Designing a minibinder for glutathione-specific gamma-glutamylcyclotransferase

The target is an animal glutathione-specific gamma-glutamylcyclotransferase, an enzyme that breaks down glutathione.

Target sequence: MEIEDYNKSAWIFGYGSIIWKTSFPFSEKCYGYIKGYSRRFWQGSHDHRGTKDNPGRVVTLISSKDEITWGVAYRINERDWDSVINNLNSRENDGYSSILSTFYTNQHSDDFSFNVWIYVAHPENQSFLGYAPLDLIAQQIVESKGPSGSNVEYLLKLAESLREIGPWALDFHTLQLENTVKDKLKDLIK

Starting binder, 65 residues: MKKIYKKIYKQFMEYAKENGFKVNITAEDFELLAKNIDPDGEMSFEQIFERFAKRLIYENRRASQ

Co-folded model of the target and the binder:
Amino acid sequence: MEIEDYNKSAWIFGYGSIIWKTSFPFSEKCYGYIKGYSRRFWQGSHDHRGTKDNPGRVVTLISSKDEITWGVAYRINERDWDSVINNLNSRENDGYSSILSTFYTNQHSDDFSFNVWIYVAHPENQSFLGYAPLDLIAQQIVESKGPSGSNVEYLLKLAESLREIGPWALDFHTLQLENTVKDKLKDLIK
Amino acid sequence: MKKIYKKIYKQFMEYAKENGFKVNITAEDFELLAKNIDPDGEMSFEQIFERFAKRLIYENRRASQ
């Protein structure tokens, strides 16, 4: 498949729940990464993985020179584009907007890249919680749940989904959170 | 696990301890993370260490207001 064919289609990059909750039609998916962004559990979840009084923590992307973020690109047929975009806009909490970025992959015999759309929760949005020490984020994850299930489930599904891409796809931030949450859960059982 | 990754991990953990940073990854985790930044195995010991030290600093740094 030629690079030109890839750029004729619209692609959406999943770096969070889209990876395992892909609830829109797509014709193809591709494992790979984007550059210049880091995955961070800095976005609040007030109505999916938490409540308004006790929000959960979910991922967004933060600009980070020299960093990469692994995920999945989903090819959206032109006929489905408006429907998929409307679905994504209606499903996401306020504060997400789209950006265009370059996606890199080597699933074919040679490395190549194409443009993808990414939905990012920008730091100025009302649900943005921002930085906290890793232990406090982990504790919040252990304690939070909402209509979509527990915040623990979200974190563990993300880690599992990234491992299915490859062991290298799980980033430092997310891996430390997974380990810390698992440690806290072991302590609760004891 | 490659011998070089074990050495870098030990130095990385010493760096974290000296700076009061908490780190919750194993040596096996570190090897996987190293492949994230150096899939072809072309980076030097120093280059890998510096990249992980930078990541640790960013993990422990407050976001700008």

The site spans a target helix running through Phe172 to Asp183, the preceding loop around Trp168, and neighbouring strands and loops. All structures and binding outcomes here are computed, not measured. Each design mutates the template, meaning the best binder so far, and is compared with it.

Is the Tyr58Phe, Glu59Arg design predicted to strengthen or weaken binding?

Result: Predicted to weaken it greatly, with no reliable pose. In the binder's third helix, Tyr58 only grazes the target, whereas Glu59 packs against target Phe172 and His173 and hydrogen-bonds to the latter. Reversing that charge is the likelier cause, though neither mutation is isolated.

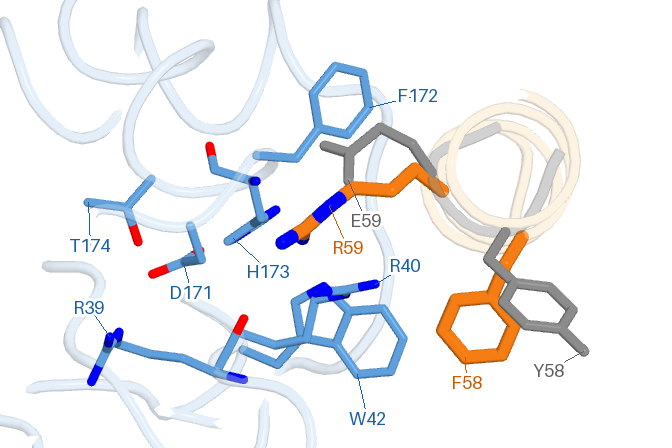
Tyr58Phe and Glu59Arg overlaid on the template's pose near target Arg40, Phe172 and His173, with old side chains gray, new ones orange and target residues blue. Here and below, any dashes link polar atoms that lie close in one sampled model; the discussion ignores those that don't recur across predictions.

Would Asn36Tyr make the binder better or worse?

Result: Much worse, by prediction. Asn36, in the second helix, rests against target Trp168 and hydrogen-bonds to its backbone. Tyrosine yields no dependable pose, perhaps because its ring cannot reproduce that short polar contact.

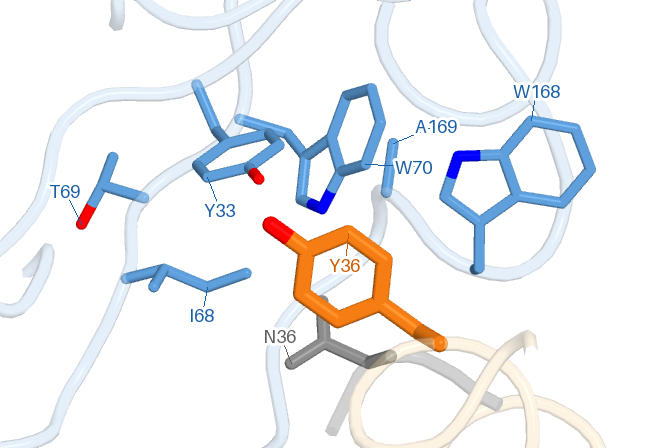
Asn36Tyr overlaid on the template's pose near target Trp70 and Trp168.

Do Val23Glu and Glu59Gln make a weaker binder?

Result: Yes, far weaker in the model, and docking becomes uncertain. Loop residue Val23 only brushes target Gln176. Glutamine at 59 could still hydrogen-bond to target His173 but lacks the charge; either that loss or the new charge at 23 may be responsible.

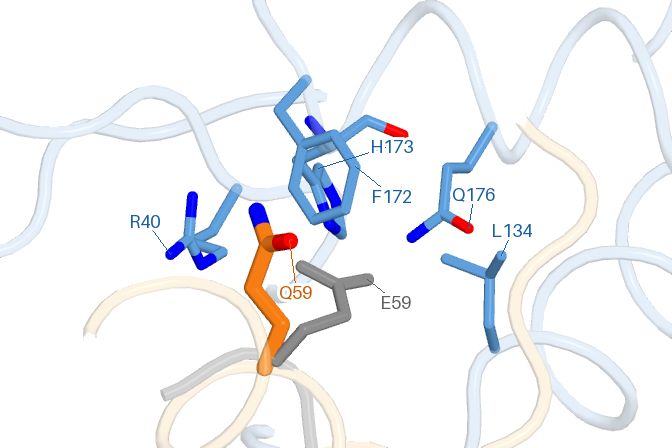
Glu59Gln overlaid on the template's pose near target Arg40, Phe172 and His173.

Is binding preserved, improved or reduced following Asn24Pro and Asn36Gln?

Result: Predicted binding is sharply reduced, without a credible pose. Loop residue Asn24 hydrogen-bonds to target Gln176 and Asn179 through its backbone, and to Thr180 and Asp183 through its side chain. Proline lacks both the backbone NH and the side-chain amide, while glutamine at 36 may overreach.

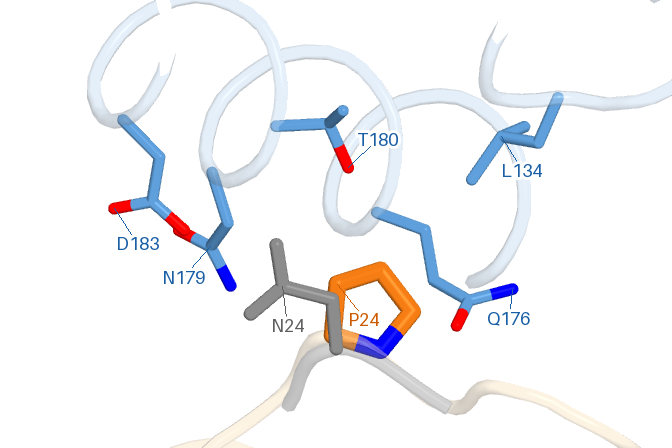
Asn24Pro overlaid on the template's pose near target Gln176, Asn179, Thr180 and Asp183.

Do Asn24Phe and Asn36Arg give the target a stronger partner than the template?

Result: No, a much weaker one is predicted, with no settled placement. Phenylalanine cannot make Asn24's side-chain hydrogen bonds, and arginine may be too long for the spot beside target Trp168. Their effects cannot be separated.

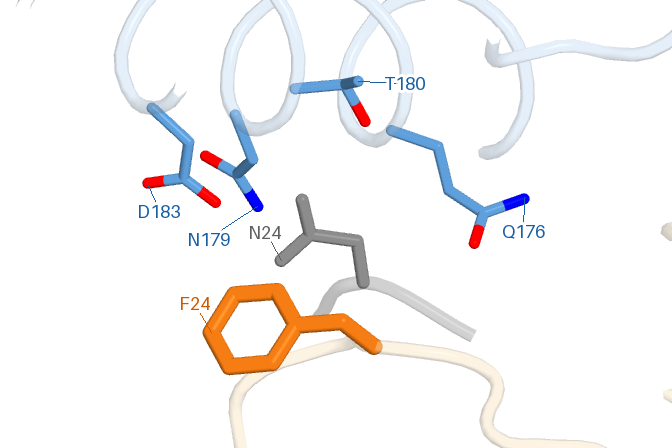
Asn24Phe overlaid on the template's pose near target Asn179, Thr180 and Asp183.

Should Asp29Leu with Lys54Arg count as a gain of binding?

Result: No, it shows a large predicted loss and no trustworthy pose. Asp29, in the second helix, packs against target Leu175 and hydrogen-bonds to Asn179, a bond leucine cannot make. Arginine keeps the charge that Lys54, in the third helix, uses to pair with target Asp66, so position 29 seems more suspect.

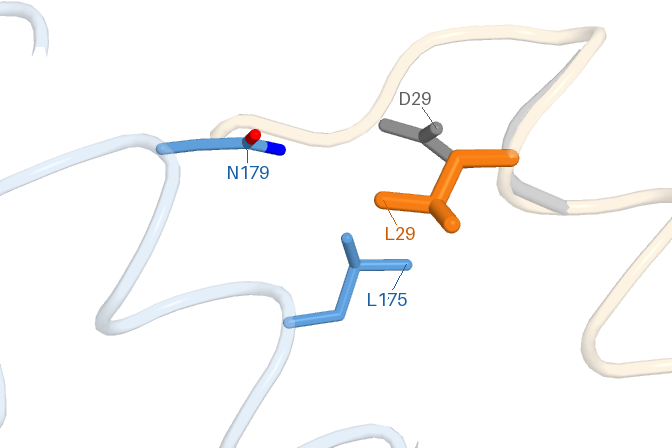
Asp29Leu overlaid on the template's pose near target Leu175 and Asn179.

Is Asp29Ile predicted to strengthen or weaken binding?

Result: Predicted to weaken it severely, leaving the pose unresolved. This mutation suffices alone, suggesting that position 29 prefers a polar group near target Asn179 despite the neighbouring Leu175.

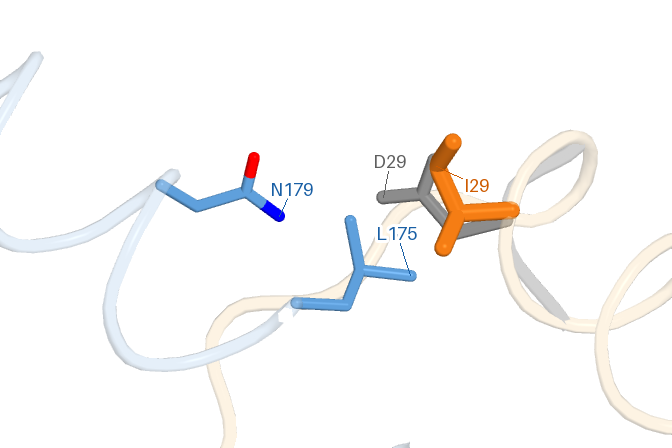
Asp29Ile overlaid on the template's pose near target Leu175 and Asn179.

Would Leu56Ile and Arg62Ile make the binder better or worse?

Result: Neither; predicted binding stays about level. In the third helix, Ile56 packs against target Phe172, which leucine hardly reached, and binder Phe52 joins it. In the tail, Ile62 gives up arginine's contact with target Tyr131, whose hydrogen bond shifts from the backbone of binder Asn60 to that of Glu59. Gains and losses may cancel, and the template stays.

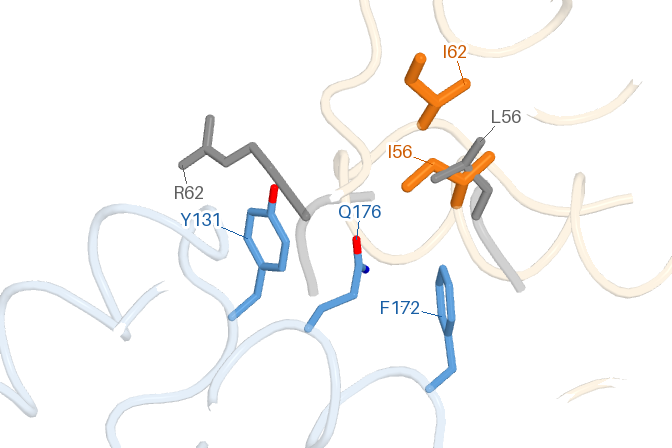
Leu56Ile and Arg62Ile with target Tyr131, Phe172 and Gln176.

Do Arg61Lys and Arg62Gly make a weaker binder?

Result: No, a stronger one is predicted, and it becomes the template. Position 61, at the end of the third helix, skims target Tyr131 before and after, while Gly62 loses most of arginine's contact with that ring. The contacts do not explain the gain.

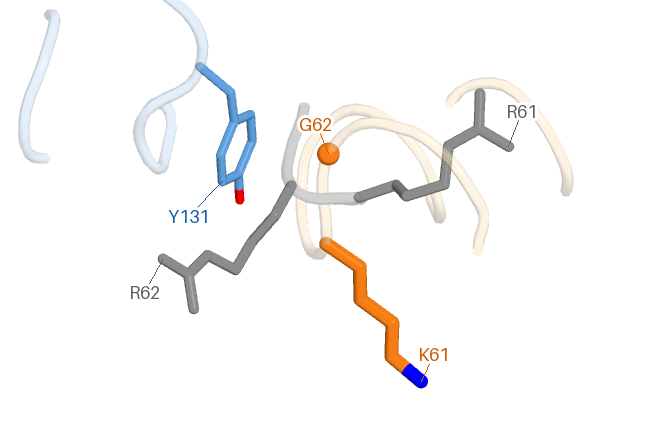
Arg61Lys and Arg62Gly beside target Tyr131.

Is binding preserved, improved or reduced following Lys22His and Asn36Met?

Result: Greatly reduced, the model predicts. Loop position 22 stays marginal to target Gln176. Methionine packs against target Trp168 but loses the hydrogen bond to its backbone, and binder Leu33 slips off target Leu175. Nonpolar contact seems a poor substitute for that bond.

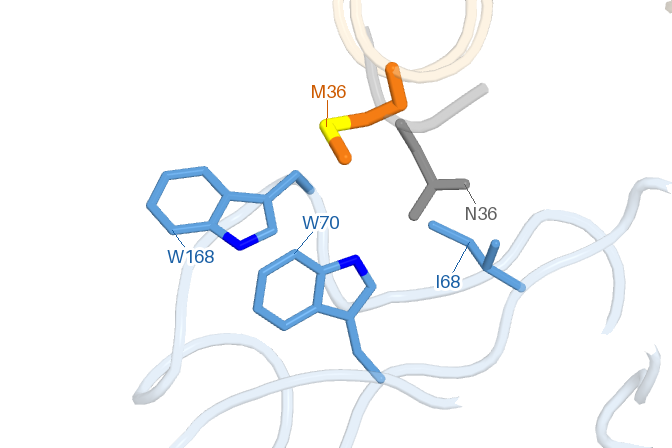
Asn36Met with target Ile68, Trp70 and Trp168.

Do Leu33Tyr, Asn36Ile and Arg55Asn give the target a stronger partner?

Result: No, a far weaker one by prediction, with no convincing pose. Tyrosine may crowd the second helix where Leu33 meets target Asp171, Phe172 and Leu175. Isoleucine cannot make Asn36's hydrogen bond, and asparagine cannot make the third-helix salt bridge from Arg55 to target Glu67. Any of these could contribute.

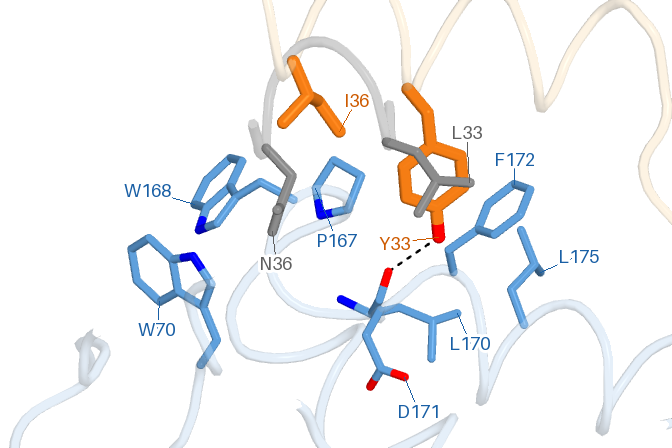
Leu33Tyr and Asn36Ile near target Trp168, Asp171, Phe172 and Leu175.

Should Ile25Val count as a gain of binding?

Result: Yes, it gains predicted binding and joins the template. The smaller loop residue still packs against target Phe172 and Leu175. Binder Lys35 now meets target Trp168, and Asn36 adds hydrogen bonds to target Trp70 and the Ala169 backbone, although Asp29 loses its bond to target Asn179. Trimming a carbon may let the second helix settle differently.

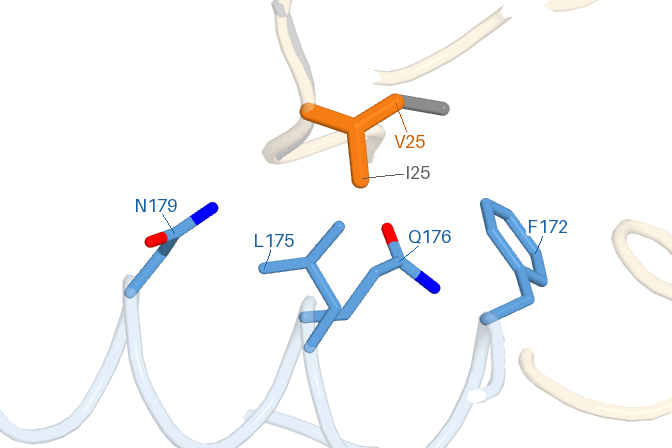
Ile25Val with target Phe172, Leu175, Gln176 and Asn179.

Is the Lys35Gly, Asn60Ser design predicted to strengthen or weaken binding?

Result: Predicted to weaken it substantially. Glycine sheds most of Lys35's contact with target Trp168. Yet the backbone of Ser60, in the third helix, bonds to target Tyr131, Asp29 regains its hydrogen bond, and Asn36 packs against the tryptophan. The contacts explain little; glycine may destabilize the second helix.

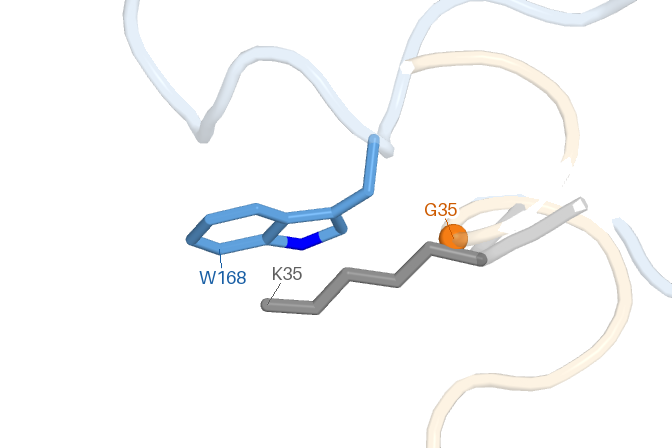
Lys35Gly beside target Trp168.

Would Asp29Glu and Asn36Asp make the binder better or worse?

Result: Far worse in prediction, with no well-defined pose. Glutamate lengthens the acid beside target Leu175. Aspartate keeps Asn36's shape but cannot donate side-chain hydrogen bonds, plausibly disrupting its grip on the target backbone at Trp168 and Ala169.

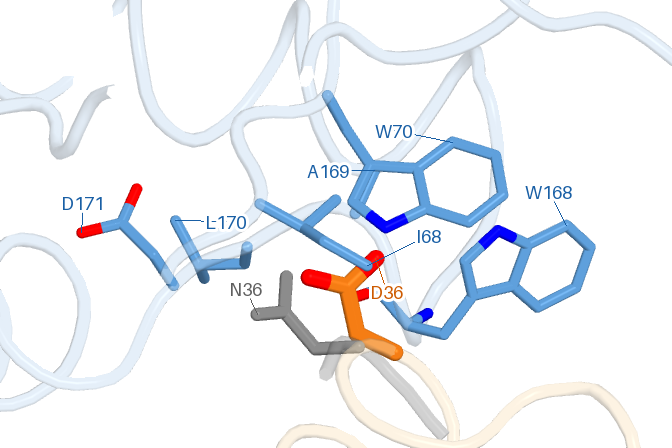
Asn36Asp overlaid on the template's pose near target Trp70, Trp168 and Ala169.

Do Arg55Trp and Leu56Ile make a weaker binder?

Result: No, predicted binding is roughly unchanged, and the template stays. Tryptophan keeps the packing against target Phe172 but forfeits the salt bridge to Glu67, which therefore looks dispensable here. Position 56 remains peripheral, now brushing target Gln176.

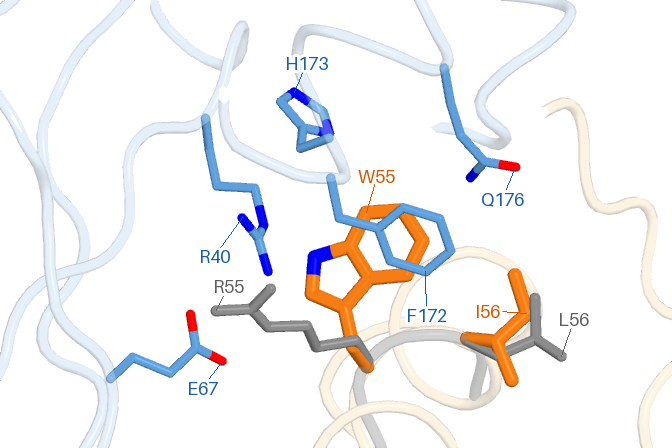
Arg55Trp and Leu56Ile with target Glu67, Phe172 and Gln176.

Is binding preserved, improved or reduced following Asp29Glu, Leu33Ala and Glu59Asp?

Result: Predicted binding is improved, and all three are kept. The longer Glu29 still touches target Leu175 and restores the hydrogen bond to Asn179. Ala33 retains target Phe172 but releases Leu175, and binder Lys35 leaves target Trp168. Asp59 withdraws from target Phe172 and His173 while keeping the template's salt bridge to Arg40 and backbone bond to Tyr131. No single mutation can be credited, but tolerance of Glu29 here points to Asn36Asp in the earlier pairing.

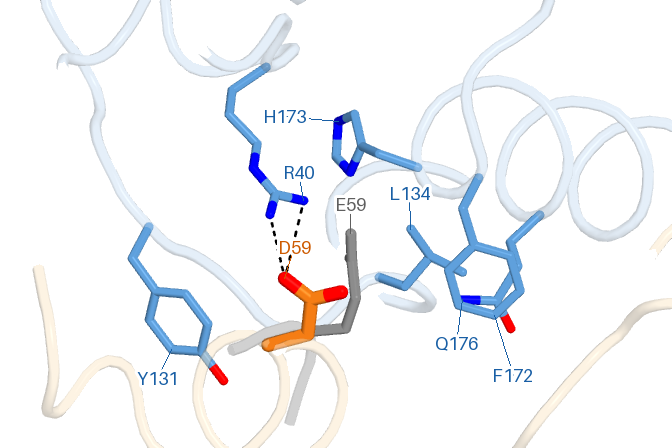
Glu59Asp with target Arg40, Tyr131, Phe172 and His173.

This design is the best overall, predicted to bind far better than the start and with a confidently modelled interface. It carries Ile25Val, Asp29Glu, Leu33Ala, Glu59Asp, Arg61Lys and Arg62Gly.

Final sequence: MKKIYKKIYKQFMEYAKENGFKVNVTAEEFELAAKNIDPDGEMSFEQIFERFAKRLIYDNKGASQ

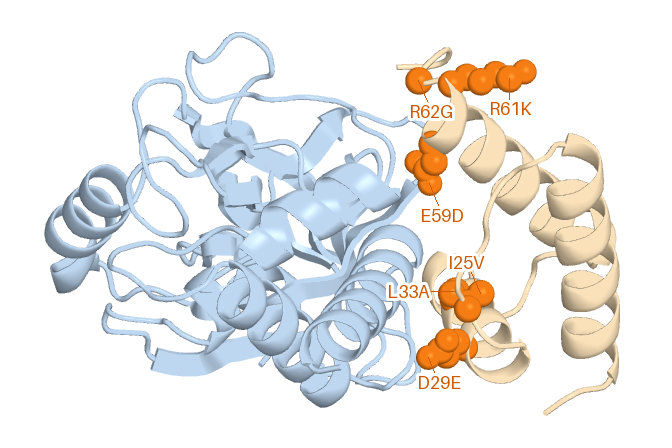
The final complex, with the target pale blue, the binder pale orange and side chains that differ from the start as orange spheres.

The predictions favor a nonpolar patch around target Phe172, supplied by binder Phe12, Val25, Ala33 and Phe52, with small side chains serving well at 25 and 33. Polar anchors surround it: Asn36 for the target's Trp168 loop, Asn24 for the polar face of its helix, an acid at 29 near target Asn179, and an acid at 59 for target Arg40. Positions 55, 56 and 62 allow some variety.

They disfavor replacing Asn36, placing a hydrophobic residue at 29 and, on evidence from combined mutations only, replacing Asn24, removing the negative charge at 59 or putting glycine at 35.